Biochemist: The target is a type II secretion system protein GspE N-terminal domain-containing protein from a Planctomycetota bacterium.

Target sequence: MKGMERITTVRLAEALSQAAAVPNEKITEALYQQDSTGVPFPELLVEGGDISEWDLAKLVVQHFQLPFLMASNFQIDPNAVACLPEEFLFEHRMLPLHVLGTTLTVSMPVLVTHKVLQEAQQLSSKNLFPIVGLGSENLRFLYELFPSHPRDGDDRRRKQLEKRGTGQSGDSWESIFDVGDQEVLKDLGL

Starting binder: NKREEFRKKFEELLKAAEQGDAEKAFKLFIEALRLANQFDDFFNSKEMKELIEAYNKVIKLAKEQQ

This is the structural model for those sequences.
């Protein structure tokens, strides 16, 4: 029920337009590129310089009332990092922060899709609790944790995003984050 | 007055942590975080600094209970 109110392409595009954060023409161009390339349109806007990663996160957090943390301000639990494979973390710029019971708290950029949540829960055998984070900050910490990881990851990541894109049947992009103040707390069993 | 609402949630958070209730403390931490994230100074607020310190204490408590 609550999970059916996901932050979708339409909801995010409307939020960007309502806030006047990005010109409507640029939003429309990014949506066309998402349809043609499969790359999520919020990543296209950030890569194109139409909005900073920081401003996108702030808009999403404030408009959809989501929690936000910068990984640089918090201690990262190595046991949480161990719950997910190294390649998976780099692919999605996910940074596990801690484990509390069966719940794995993970910092994720806005562009991570809901389908990735399902993969991560299967891989970790945990219930994931996503918190909005900055992909660039998460990537920096991942290289500190895994200094031997290949540095050509941006090109590889871009190609993998295009392969995973908006989906196999032409479906729109859906964020890992759900609309609603209380949905996150319900996932914790509280 | 969102800062006043934050202050109430933060006091509840500290109480839950003192009582050793890690799950309640974490829930209250997330609620307070959502409030602080709505402030105009966003992540640069005094409230955000307080939450960062509290988070480390909550996680330490949670680890001791495991």
């Amino acid at each position: 029920m609550k999970g059916m109110e996901r932050i979708t392409t339409v909801r995010l595009a409307e939020a960007l337009s309502q806030a006047a954060a990005v010109p409507n023409e640029k939003i429309t161009e990014a949506l066309y590129q998402q349809d043609s390339t499969g790359v999520p349109f919020p990543e296209l806007l950030v890569e194109g310089g139409d909005i900073s990663e920081w401003d996108l996160a702030k808009l999403v957090v404030q408009h959809f009332q989501l929690p936000f943390l910068m990984a640089s301000n918090f201690q990262i639990d190595p046991n949480a990092v161990a719950c997910l494979p190294e390649e998976f973390l780099f692919e999605h710029r996910m940074l596990p922060l801690h484990v509390l019971g069966t719940t794995l708290t993970v910092s994720m950029p806005v562009l991570v899709t809901h389908k990735v949540l399902q993969e991560a829960q299967q891989l970790s055998s945990k219930n994931l609790f996503p918190i909005v984070g900055l992909g660039s900050e998460n990537l920096r910490f991942l290289y500190e944790l895994f200094p031997s990881h290949p540095r050509d990851g941006d090109d590889r990541r871009r190609k993998q995003l295009e392969k995973r894109g908006t989906g196999q049947s032409g479906d729109s992009w859906e964020s890992i984050f759900d609309v609603g103040d209380q949905e996150v707390l319900k996932d914790l069993g509280l | 007055n969102k800062r006043e609402e934050f202050r109430k949630k933060f006091e509840e958070l500290l109480k839950a942590a003192e009582q050793g209730d890690a799950e309640k403390a974490f829930k209250l931490f997330i609620e307070a975080l959502r409030l602080a994230n709505q402030f105009d100074d966003f992540f640069n607020s005094k409230e955000m600094k307080e939450l960062i310190e509290a988070y480390n204490k909550v996680i330490k408590l949670a680890k001791e209970q495991q």

Structural biologist: All complexes here are modelled, so structures and binding outcomes are predictions rather than measurements.

Biochemist: The first round makes binder replacements F42H+F43L. What happens?

Structural biologist: Both loop phenylalanines touch target W54 and F68, among others. Predicted affinity is far lower. No reliable binding arrangement emerges, perhaps because the smaller side chains cover that aromatic patch poorly.

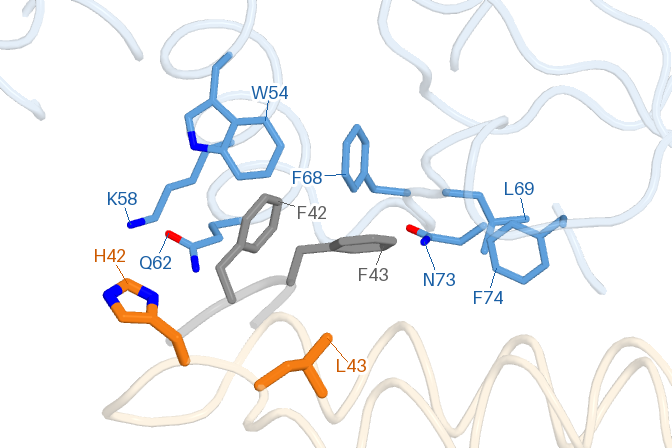
F42H+F43L overlaid on the earlier pose near target W54 and F68, with old side chains gray, new ones orange and target residues blue. The close-ups each come from a single predicted structure, whose polar contacts are dashed; the text counts only contacts that most of the models share.

Biochemist: What about L33F+F39R?

Structural biologist: L33 rests on target P67, F68 and L69, while F39 grazes Q62. The pair is expected to hurt badly. The binder's placement becomes uncertain; crowding at 33 is one possibility.

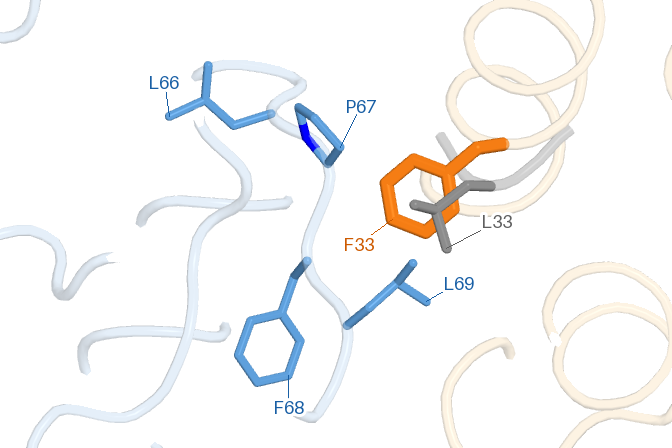
L33F beside target P67, F68 and L69.

Biochemist: And L33T+R34Y?

Structural biologist: Next to L33 on helix 2, R34 touches target P67 and hydrogen-bonds to Q65's backbone. Predicted affinity is much lower, with no trustworthy complex to explain why.

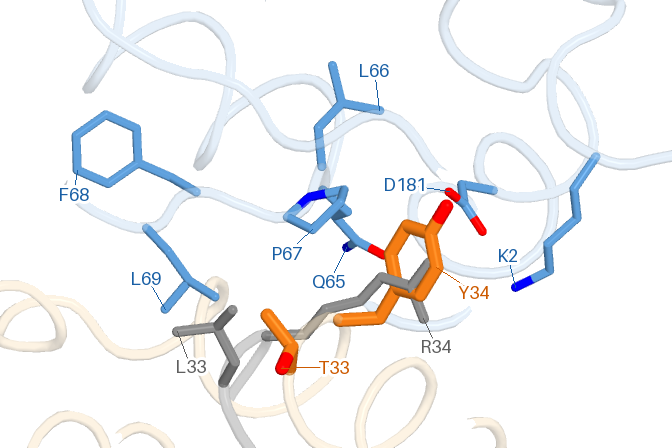
L33T+R34Y near target Q65, P67 and F68.

Biochemist: How does L33F+F43W+Y55I+A62L fare?

Structural biologist: Besides 33 and 43, this alters helix 3, where Y55 touches target F74 and hydrogen-bonds to H98, and A62 brushes target L100. It is expected to hurt greatly. The new contacts are unclear, though isoleucine cannot supply tyrosine's hydrogen bond.

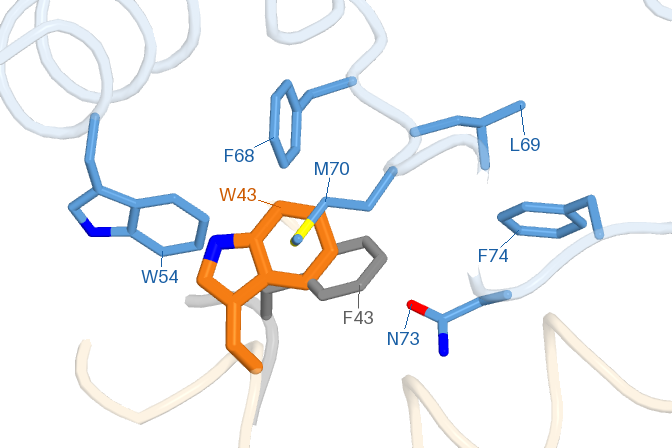
F43W overlaid on the earlier pose near target W54, F68 and M70.

Biochemist: What does Q38S+I52W do?

Structural biologist: Q38 hydrogen-bonds to target V61's backbone, and I52 lies against target N73 and F74. Predicted affinity is far lower. S38 makes no lasting contact, probably being too short, and W52 keeps only N73. Binder K63 also loses its salt bridge to target D77.

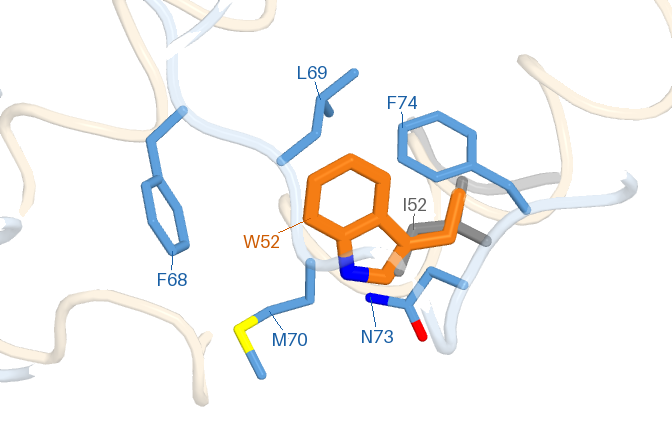
I52W beside target N73 and F74.

Biochemist: And K27Y+N37L?

Structural biologist: K27 touches target L185 and L190; N37 sits against target V61 and hydrogen-bonds to F68's backbone. Together, the replacements are expected to hurt severely. The binder cannot be placed reliably, possibly because leucine lacks the hydrogen-bonding amide.

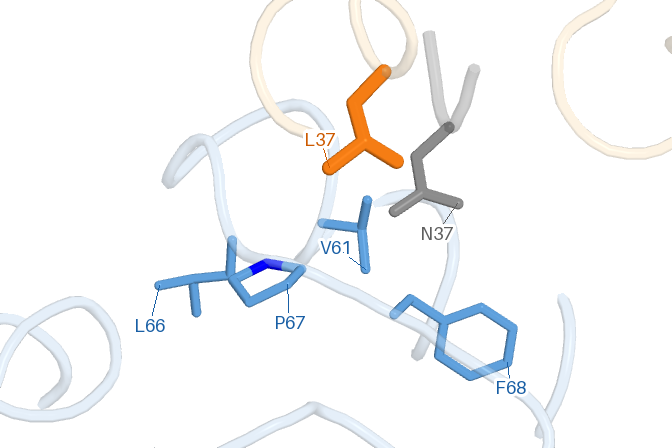
N37L beside target V61 and F68.

Biochemist: What about F43R+N56K?

Structural biologist: F43 contacts target W54, F68 and M70, while N56 skims target F74 and Q75. Predicted affinity is higher, so this replaces the starting binder as the current lead. R43 keeps those partners, plausibly because its long chain and flat, charged tip suit aromatic rings. K56 just reaches target N73. Some packing disappears elsewhere, so contacts alone don't explain the gain.

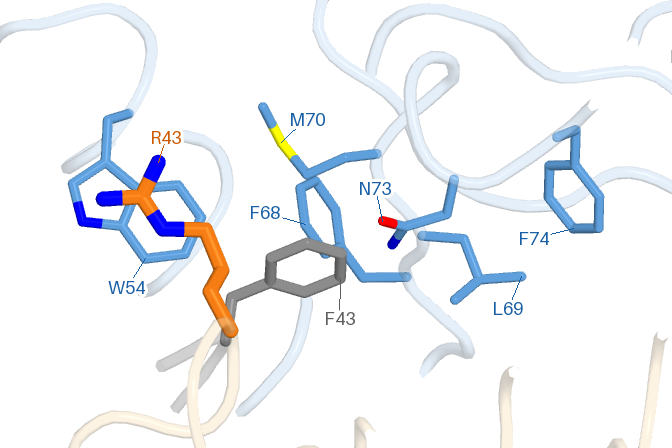
F43R near target W54, F68 and M70.

Biochemist: On that lead, how does L33F+F42Y+I52V+A62H do?

Structural biologist: Here L33 touches target P67 and L69, and F42 meets target W54, Q62 and F68. I52 and A62 contact target N73 and L100, respectively. Predicted affinity is much lower, and no dependable complex appears. Every variant at 33 has fared badly, though always alongside other replacements.

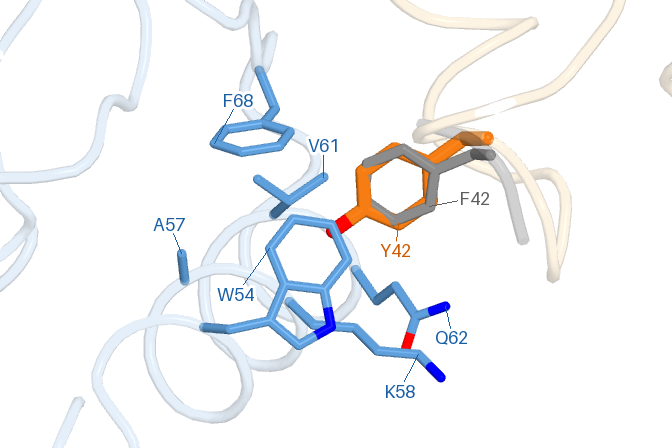
F42Y near target W54, Q62 and F68.

Biochemist: And F26Y+R34K?

Structural biologist: On helix 2, F26 lies against target H98, L100 and F129, and R34 against P67. This pair is expected to help and joins the current lead. Y26 hydrogen-bonds to target H98 and T105 and trades F129 for L185 and L188, while K34 keeps P67. Binder Q66 gains a hydrogen bond to target G101's backbone. The added hydroxyl probably suits this partly polar site, although its effect isn't isolated.

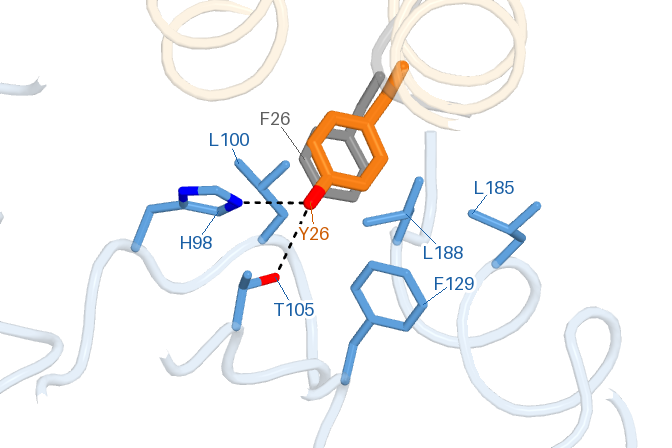
F26Y among target H98, L100, T105 and L188.

Biochemist: What comes of N37A+I52V?

Structural biologist: N37 contacts target V61 and F68, bonding to the latter's backbone, and I52 touches target N73 and F74. Predicted affinity is lower. A37 retains only its own backbone's hydrogen bond to target Q62, and V52 only N73. Losing asparagine's packing and side-chain bond is a likely cost.

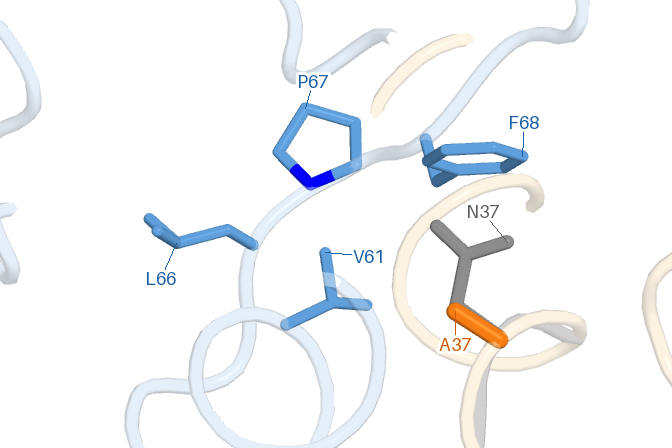
N37A beside target V61 and F68.

Biochemist: How about Y26N+Q66L?

Structural biologist: Y26 bonds to target H98 and T105, and the terminal Q66 to target G101. Replacing them is expected to hurt. N26 makes no persistent contact, and L66 moves against target L100. That packing apparently cannot make up for the missing ring and hydrogen bonds.

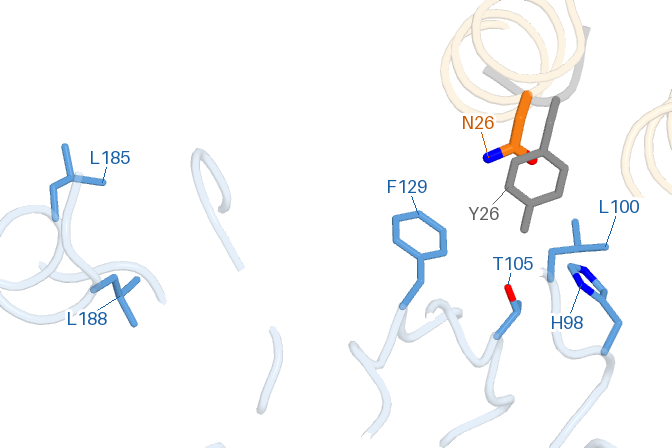
Y26N near target H98, L100 and T105.

Biochemist: And K34F+Q66L?

Structural biologist: K34 rests on target P67, while Q66 touches target L190 besides bonding to G101. Predicted affinity is far lower. F34 shifts to target Q65, L66 only grazes L100 and G101, and binder Y26 loses target L185 and L188. A rigid ring at 34 may fit less well than flexible lysine or arginine.

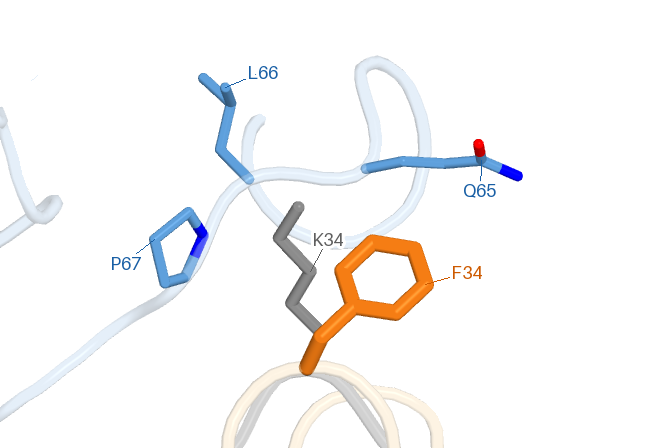
K34F beside target Q65 and P67.

Biochemist: What happens with Y26I+K34W+F42Y+Y55W?

Structural biologist: Both original tyrosines hydrogen-bond to target H98, K34 meets target P67, and F42 covers the target's W54 patch. The combination is expected to hurt greatly. No convincing arrangement emerges; removing both hydroxyl partners of H98 may contribute.

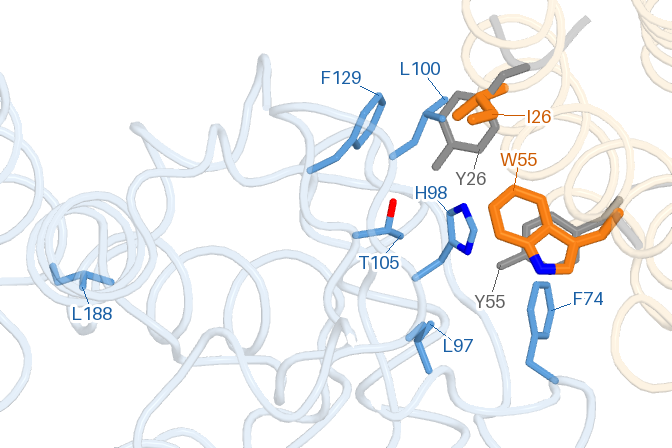
Y26I+Y55W around target F74, H98 and L100.

Biochemist: And A22R+K27N?

Structural biologist: A22 brushes target L190, and K27 leans on target L185. Predicted affinity is lower. Neither new residue holds a contact, and binder Y26 loses its bond to H98. Lysine's long chain may help seat this end of helix 2.

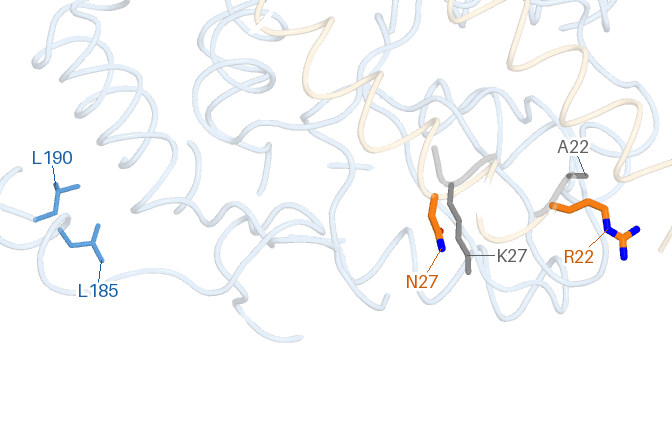
A22R+K27N near target L185 and L190.

Biochemist: What does Y26H+F42L give?

Structural biologist: Y26 fills the site around target H98 and T105, and F42 touches target W54, Q62 and F68. This round is expected to hurt. L42 keeps those partners and adds K58, but H26 only skims its site, suggesting that the smaller ring at 26 is the problem.

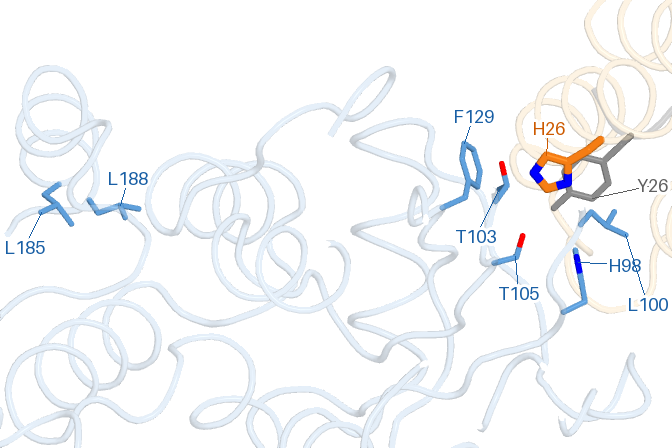
Y26H near target H98, T105 and F129.

Biochemist: And D40S+F42M+M48I+I52V?

Structural biologist: D40 and M48 have no stable target partners, F42 covers the W54 patch, and I52 meets target N73 and F74. Predicted affinity is higher, and all four join the current lead. M42 keeps target W54 and F68 and exchanges Q62 for K58 and V61. S40 remains unengaged, I48 grazes target L69 and N73, and V52 keeps N73. Flexible methionine may fit the patch well, but no single replacement can take the credit.

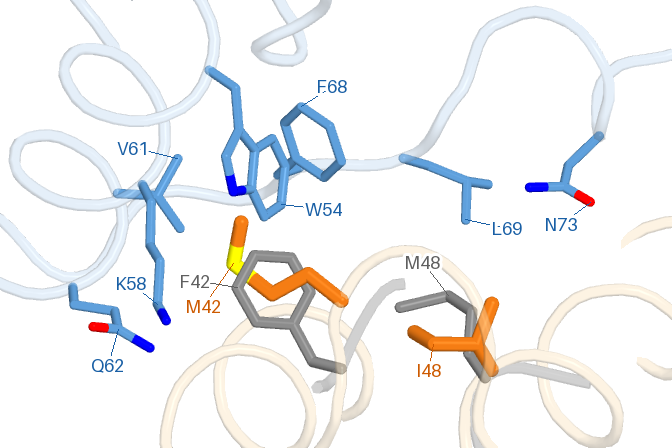
F42M+M48I near target W54, K58, V61, F68 and N73.

Biochemist: Which design is best overall?

Structural biologist: That one, with far higher predicted affinity than the start and a confidently modelled interface. It carries F26Y+R34K+D40S+F42M+F43R+M48I+I52V+N56K.

Final binder: NKREEFRKKFEELLKAAEQGDAEKAYKLFIEALKLANQFSDMRNSKEIKELVEAYKKVIKLAKEQQ

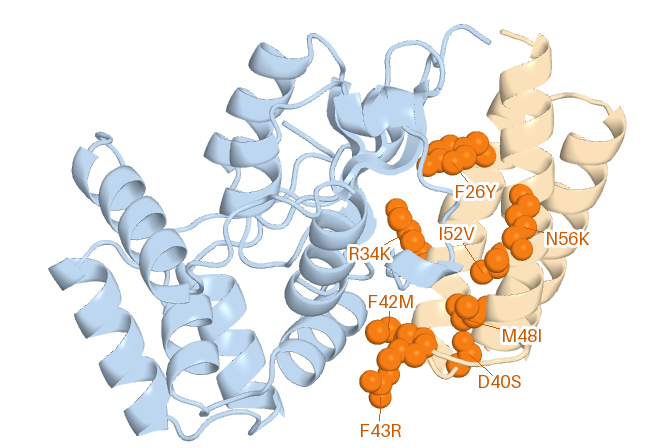
The final complex, with the target pale blue, the binder pale orange and side chains that differ from the start as orange spheres.

Biochemist: So what does this target want from a binder?

Structural biologist: The predictions favor hydrophobic packing combined with well-placed hydrogen bonds. Tyrosines at binder positions 26 and 55 offer rings and hydroxyls to target H98, with Y26 also bonding to T105. Along helix 2, I30 covers target F129, L33 fits target P67 through L69, and the amides of N37 and Q38 engage the target's backbone. Long, flexible side chains suit the other main contacts: lysines at 27 and 34, and methionine at 42 with arginine at 43 against target W54. On helix 3, valine suffices at 52, and I59 covers target H98 and L100.

Because replacements always come in groups, the warnings are inferences. The predictions argue against shrinking 26, removing the hydrogen-bonding groups at 37, 38 or 55, and putting bulky aromatics at 33, 34 or 52.